Mutational analysis of an antibody Fv modelled against a DUF6794 domain

The target was a bacterial DUF6794 domain-containing protein, and the sequence used may represent only one domain of it.

Target sequence: MVDWNYPRTVDQAVERLISDLSLKDRVYVANLAREDLYLIHISLRSHIGQELGLWSGNKDLIESCRVMSGSPELRADQCPAVILEALWKKLRETHTLREVENKGFRQCGQ

Starting Fv: VH: QVQLVQSGAEVRKPGASVKVSCKASGDTFSNYEISWVRQAPGQGLEWMGGIYLITGTTNYAQAFQGRVTITANESTSTAYMELSSLRSEDTAIYYCARGEFIEGKNGYWGAGTLVTVSS VL: DIQMTQSPSTLSASIGDRVTITCRASEGISNYLAWYQQKPGKAPKLLIYKASNLQSGAPSRFSGSGSGTDFTLTISSLQPDDFATYYCQQLDSNPETFGGGTKLEIK

In silico complex, binder last:
């Protein structure tokens, strides 16, 4: 069933986005170098903005992005980049677990 | 209108390699995955691997690991699949297919490239 | 690897029939399931993606349902153009495996 209140914090937004990603897409994002996030930003920006209500006045999420980025004048159209970086950082925590288990886990994943 | 144009049919002897190309045309630059799928005569579809054109990130099916190399030239929107150590069982039509990141689908397919391995 | 078990392997039906084809995944794949139609000598054509979304240009008589491990493709009223082979594909994880196919034949 569709969730029906937009997330109000970056952490909640990241959790929502992770639940919307296939395992394949989560692994793809987690394995990107930080500088490569820019290359996929356009595709994710539209999805993030629409799914999280950034274009529909989700002021709480915008404020959370401002706090997280340290940019008090951050515009709604700049929030997807903040959220993408947070998403990437969160997914790399899973990649760190994969690295620890890589000696035994890799045969299951990729 | 996206089109995937594949290179022409190939004939090879066992032990050789083959390289098939897939050029995407008809759209602007964006984040796509090109997958390679083969179909032996009278058989079903078999996923071989894929590449994201923008980042060059690749994934391979285990059955082809070590024999298949998928590459891309992002500036020409072309993906390549090279299969080495060919066997008669590799005789198949090799398709490329395109899917958008996140979309969970392969919406565009090439017409296929017949590769025949004669022993 | 996720195995996709498609049934039946062959189905005979008449024009106007309601046709149901099933696909079962060996592990949960959420809704990351696509359905394709393939005619002899042609590339597969996408019909349904994310289990239930009709691809643009696909006829509305095609519908998909399911989530998790069990998925269904339905043709509400079979037309002559629908005699083909149908494949499911999971796109949740690599390798993005296909089902074995269902050949739909005229009765």
């Amino acid at each position: 069933m569709v969730d029906w209140n937009y997330p109000r914090t970056v952490d909640q937004a990241v959790e929502r986005l992770i639940s919307d990603l296939s395992l394949k897409d989560r692994v793809y994002v987690a394995n990107l170098a930080r500088e490569d996030l820019y290359l996929i930003h356009i595709s994710l920006r539209s999805h993030i903005g629409q799914e999280l209500g950034l274009w529909s006045g989700n002021k709480d999420l915008i404020e959370s992005c401002r706090v997280m980025s340290g940019s008090p004048e951050l515009r709604a159209d700049q929030c997807p980049a903040v959220i993408l970086e947070a998403l990437w950082k969160k997914l790399r925590e899973t990649h760190t677990l994969r690295e620890v288990e890589n000696k035994g886990f890799r045969q299951c994943g990729q | 209108q996206v089109q995937l144009v594949q290179s022409g049919a190939e004939v090879r002897k066992p032990g050789a390699s083959v390289k098939v190309s897939c050029k995407a045309s008809g759209d602007t630059f964006s984040n796509y995955e090109i997958s390679w799928v083969r179909q032996a005569p009278g058989q079903g579809l078999e996923w071989m691997g894929g590449i994201y054109l923008i980042t060059g990130t690749t994934n391979y099916a285990q059955a082809f690991q070590g024999r298949v190399t998928i590459t891309a030239n992002e500036s020409t929107s072309t993906a390549y699949m090279e299969l080495s150590s060919l066997r008669s069982e590799d005789t198949a039509i090799y398709y490329c297919a395109r899917g958008e990141f996140i979309e969970g689908k392969n919406g565009y397919w090439g017409a296929g490239t017949l590769v025949t391995v004669s022993s | 690897d996720i195995q996709m078990t498609q049934s039946p392997s062959t189905l005979s039906a008449s024009i106007g029939d309601r046709v149901t084809i099933t696909c079962r995944a060996s592990e949960g794949i959420s809704n990351y399931l696509a359905w394709y139609q393939q005619k002899p000598g042609k590339a597969p054509k996408l019909l349904i993606y994310k289990a239930s979304n009709l691809q643009s240009g696909a006829p509305s008589r095609f519908s998909g349902s399911g989530s998790g491990t069990d998925f269904t493709l339905t043709i509400s009223s079979l037309q002559p153009d629908d005699f083909a082979t149908y494949y499911c594909q999971q796109l949740d994880s690599n390798p993005e495996t296909f089902g074995g196919g269902t050949k739909l034949e005229i009765k």

The site was largely helical and ran from about S19 to H47 of the target. It included a stretch rich in charged and polar residues (D20 to D25) and a hydrophobic surface around Y28, V29, L39, I40 and L44. Numbering is sequential along each chain. Antibody residues carry the prefix VH or VL, and residues without a prefix belong to the target. All structures and outcomes were computed, and none was confirmed by experiment.

In the starting model, VH CDR-H2 lay against Y28 and L39, while VH F101 and VH I102 of CDR-H3 covered the surface around L44. VL bound along D20 to K24, and both VH E33 and VL E96 formed salt bridges with K24. Each variant was built on the current lead, initially this design, and compared with it.

VL Y32P, in CDR-L1, was predicted to be harmful. The tyrosine had donated a hydrogen bond to the D20 backbone and rested against L21 and S22. Proline kept only the S22 contact, and the Fv shifted. Its small ring has no donor and little reach, which probably accounted for the loss.

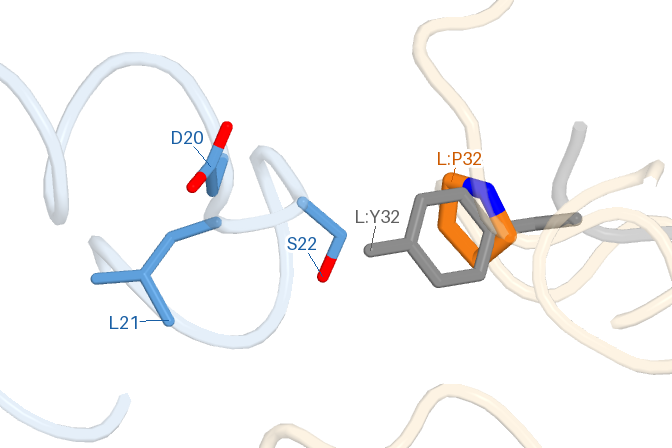
VL Y32P near D20, L21 and S22, with the old side chain in gray, the new one in orange and target residues in blue. In every panel, a dashed line is a polar contact in that particular model; the discussion ignores those that don't recur across predictions.

The pair VH N31G/VL L91G was expected to reduce affinity. VH N31 in CDR-H1 had only grazed Y28, I40 and S43, and glycine remained near S43 alone. VL position 91 in CDR-L3 stayed marginal to S22 and K24. The Fv moved, and VL K50 gained a hydrogen bond to the D20 backbone. These small changes did not explain the result, although glycine may have loosened the loops.

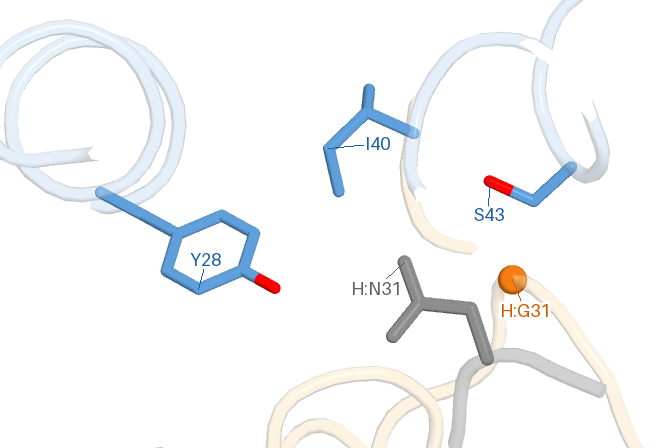
VH N31G beside Y28, I40 and S43.

VH Y52H/G104E was predicted to be helpful and became the current lead. Histidine preserved the CDR-H2 contact with Y28 using a smaller ring. In CDR-H3, where glycine had made no stable contact, VH E104 formed a hydrogen bond to S22 and a salt bridge with K24, though close to the like charge of D25. As the Fv repositioned, VH F29 reached I42 and VH F101 reached I40, while VH E33 lost K24 and VH I102 lost H47. This variant alone could not apportion the gain.

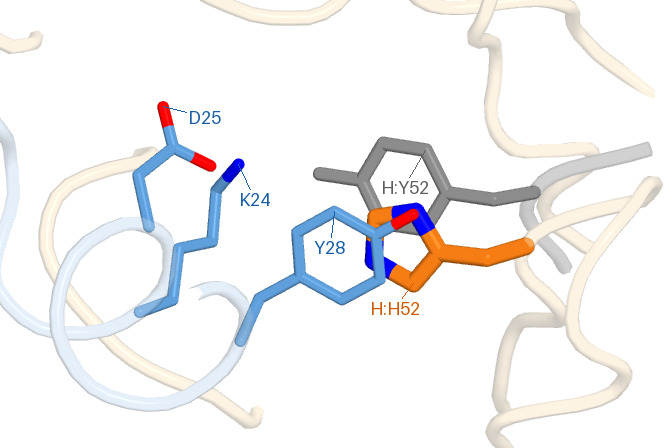
VH Y52H with K24, D25 and Y28.

For VH T55R/VL E96D, the expectation was reduced affinity. Arginine turned a glancing CDR-H2 contact into a salt bridge with D36. The shorter aspartate in CDR-L3 kept its salt bridge with K24 but no longer lay against the lysine. VH F29 also lost I42, and VH T57 lost Y28. The added charge pair apparently did not compensate for the weaker packing.

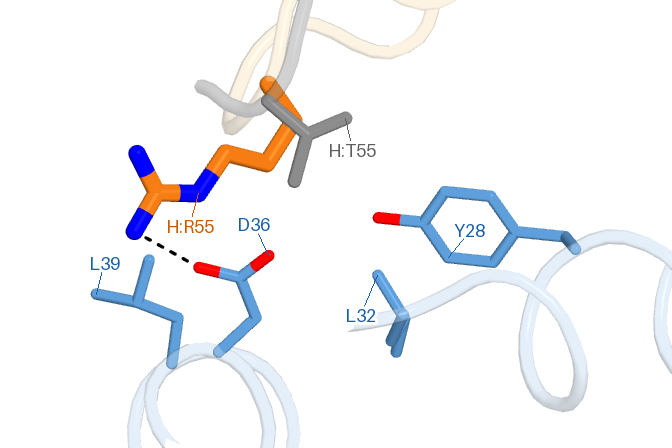
VH T55R among Y28, L32, D36 and L39.

VH F101D/VL L91F was predicted to be severely harmful, and the Fv could not be placed reliably. VH F101 had nestled among D25, Y28, V29, I40 and L44, so aspartate would put a negative charge in a mostly nonpolar pocket beside another acid. A bulkier residue at the peripheral VL position 91 may also have contributed.

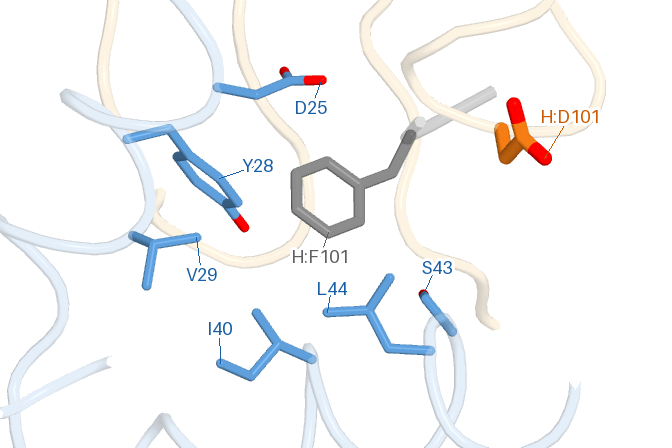
VH F101D laid onto the earlier design's pose, with D25, Y28, V29, I40, S43 and L44.

Combining VH E104G with VL E96R was expected to reduce affinity sharply, and no dependable binding mode emerged. Both glutamates had formed salt bridges with K24. The variant removed one and reversed the charge of the other, plausibly leaving the lysine facing a repulsive arginine.

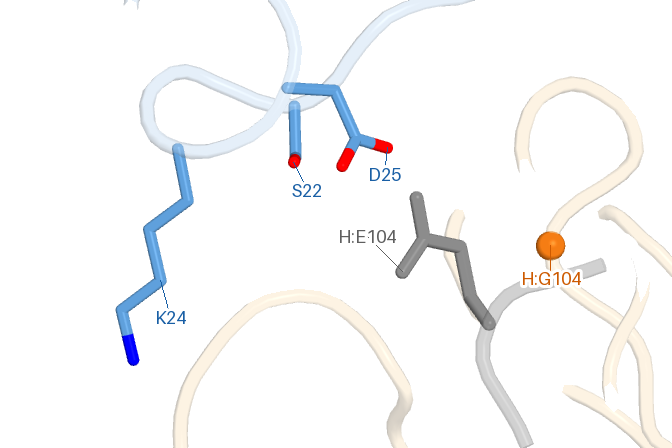
VH E104G next to S22, K24 and D25.

On its own, VH F101S was predicted to be very harmful. The model no longer settled on a credible complex. Serine is uncharged, so the loss of the large nonpolar side chain between Y28, I40 and L44 appeared sufficient to undo the interface.

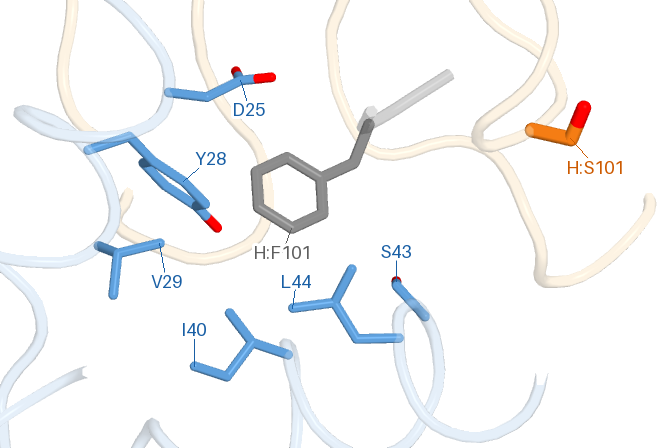
VH F101S laid onto the earlier design's pose, with D25, Y28, V29, I40, S43 and L44.

VH F29L/I102V was predicted to be harmless but offered no gain, and was not retained. Leucine in CDR-H1 gave up the phenylalanine's contacts with L39 and I42, while valine kept L44 and lost L21. These hydrophobic contacts therefore seemed dispensable in this background.

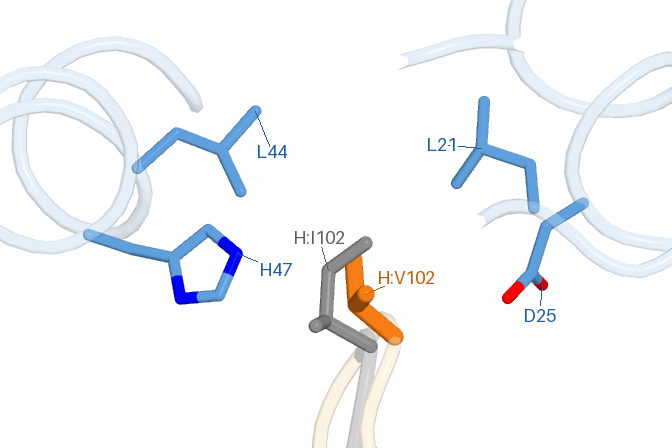
VH I102V with L21, D25, L44 and H47.

The single reversion VH E104G left predicted affinity about the same, and the current lead kept its glutamate. The bonds to S22 and K24 disappeared, as did the unfavorable proximity to D25. The Fv adjusted so that VH E33 regained K24 and VH N31 hydrogen-bonded to S43 and the L39 backbone. This suggested that VH Y52H supplied much of the earlier gain, and that VL E96R drove the collapse when paired with this reversion.

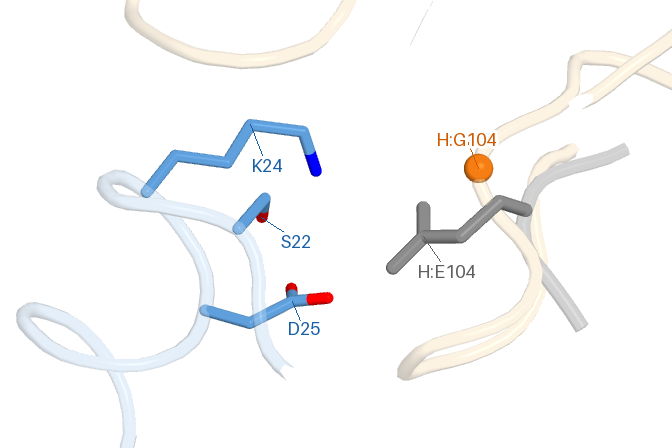
VH E104G shown against S22, K24 and D25.

Also harmless in the prediction was VH F101L, which was not adopted. Leucine retained the contacts with D25, Y28, I40 and L44 and lost only V29. Set beside the serine result, this implied that the pocket needed hydrophobic bulk but not necessarily an aromatic ring.

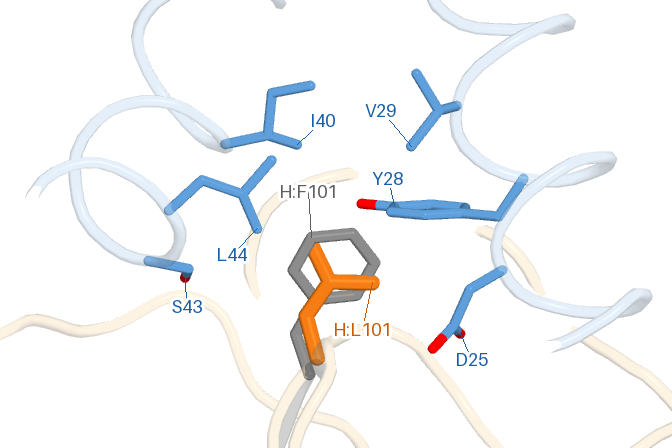
VH F101L among D25, Y28, V29, I40, S43 and L44.

VL Y32T/L91V was expected to reduce affinity. In the current lead, the tyrosine hydrogen-bonded to the backbone of D20 and S22 and leaned on L21 and S22, whereas threonine merely brushed S22. Valine was as peripheral as leucine had been. The K24 salt bridge also passed from VH E104 to VH E33. Together with the proline variant, this pointed to a need for tyrosine's reach, although VL L91V was not tested separately.

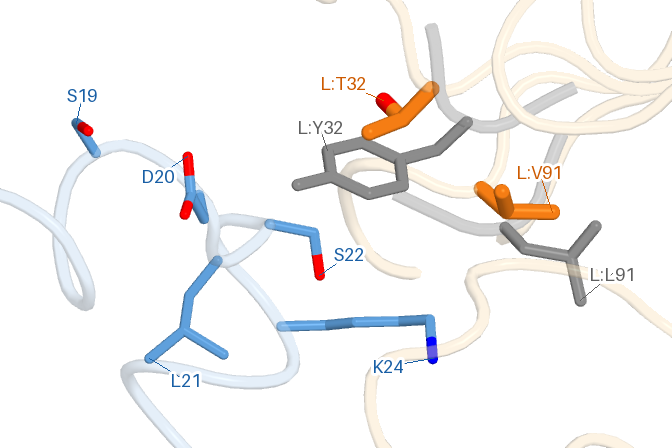
VL Y32T/L91V near S19, D20, L21, S22 and K24.

With VH F101L/VL D92R, a large reduction in affinity was expected, and the complex could not be modelled with confidence. Because the leucine had been tolerated alone, the arginine was the likely cause. VL D92 in CDR-L3 had hydrogen-bonded to the main chain of L23 and K24. A long, positive side chain may have disturbed that close pairing or repelled K24.

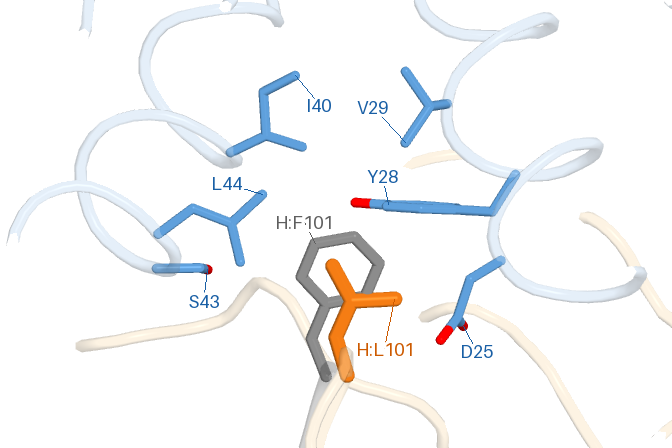
VH F101L with D25, Y28, V29, I40, S43 and L44.

VH T57Y/I102H was expected to enhance affinity and was carried forward as the current lead. Tyrosine maintained the CDR-H2 contact with Y28 with a larger ring surface. Histidine kept L44, exchanged L21 for H47 and hydrogen-bonded to the D20 backbone, while its own backbone bonded to D25. A ring capable of hydrogen bonding plausibly suited this border between polar and nonpolar surfaces. VH N31 and VH F101 also engaged S43, and neither mutation could be credited alone.

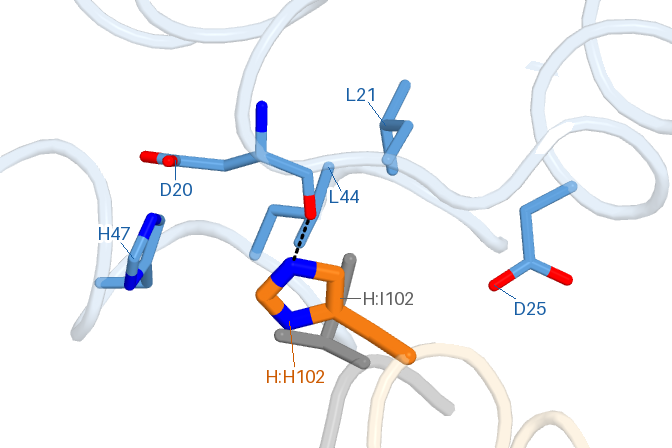
VH I102H with D20, L21, D25, L44 and H47.

VH Y57S/VL N94V was predicted to be harmless, and the current lead was unchanged. Serine lost the contact with Y28, while valine in CDR-L3 lay along K24 as asparagine had. The result hinted that VH H102 mattered more than VH Y57, although the valine, or a new contact between VH H102 and L21, could have masked a loss.

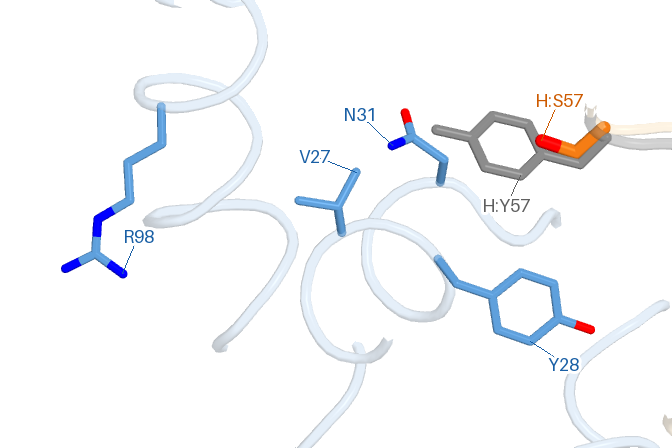
VH Y57S near the target's V27, Y28, N31 and R98.

The prediction for VH T55R/F101E was strongly harmful, with no trustworthy placement of the Fv. VH T55 had rested against D36, and VH F101 had filled its pocket, now including S43. Arginine at VH position 55 had previously been compatible with a modelled complex, so glutamate was the more probable cause, consistent with the other polar replacements of VH F101.

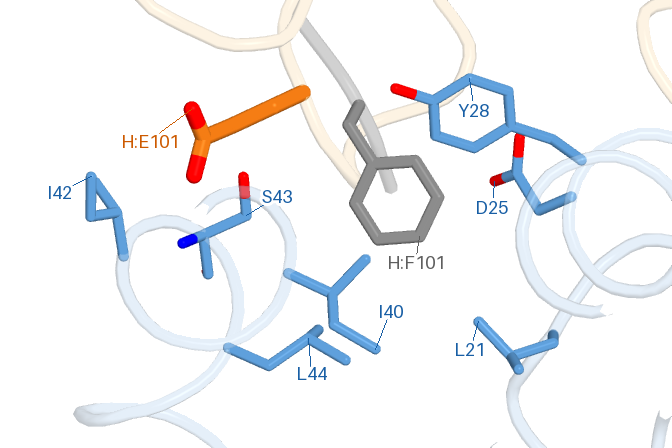
VH F101E laid onto the earlier design's pose, with L21, D25, Y28, I40, I42, S43 and L44.

VH I54F was predicted to be helpful and became the current lead. Both side chains contacted L39 from CDR-H2, and the backbone hydrogen bond from VH H102 to D25 was lost. The contacts alone did not explain the gain, but the broader ring may have covered L39 more fully.

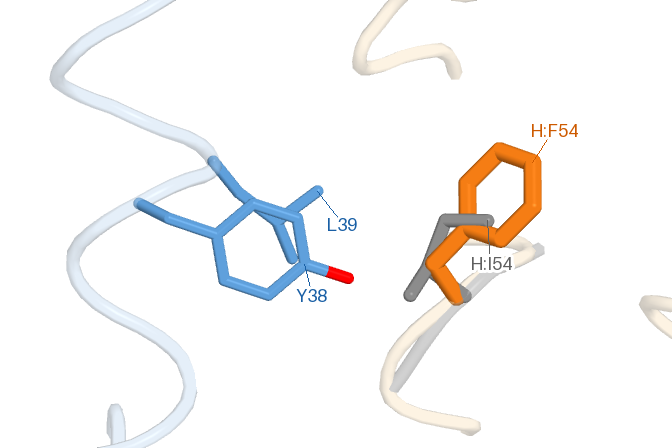
VH I54F beside Y38 and L39.

This variant was the best design overall, with a confidently modelled interface and a predicted affinity far above that of the start. It carried VH Y52H/I54F/T57Y/I102H/G104E and an unchanged VL.

Final Fv: VH: QVQLVQSGAEVRKPGASVKVSCKASGDTFSNYEISWVRQAPGQGLEWMGGIHLFTGYTNYAQAFQGRVTITANESTSTAYMELSSLRSEDTAIYYCARGEFHEEKNGYWGAGTLVTVSS VL: DIQMTQSPSTLSASIGDRVTITCRASEGISNYLAWYQQKPGKAPKLLIYKASNLQSGAPSRFSGSGSGTDFTLTISSLQPDDFATYYCQQLDSNPETFGGGTKLEIK

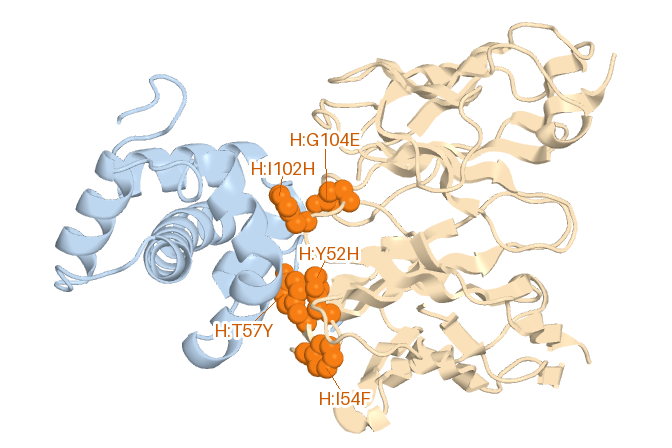
The whole final complex, with the target in pale blue, the Fv in pale orange and side chains that differ from the start as orange spheres.

Overall, the predictions favored a large hydrophobic side chain, phenylalanine or leucine, at VH position 101 in the pocket lined by Y28, I40 and L44. Along D20 to K24, they favored the long hydrogen-bonding side chain of VL Y32, the main-chain pairing of VL D92 and an acidic partner for K24 at VL position 96. Around the pocket, they favored VH H52 against Y28, VH F54 against L39 and probably VH H102 against L44, whereas VH positions 29, 57 and 104 and VL position 94 appeared more permissive. The features to avoid were small polar or acidic residues at VH position 101, short residues at VL position 32, and arginine near K24 at VL position 92 or 96.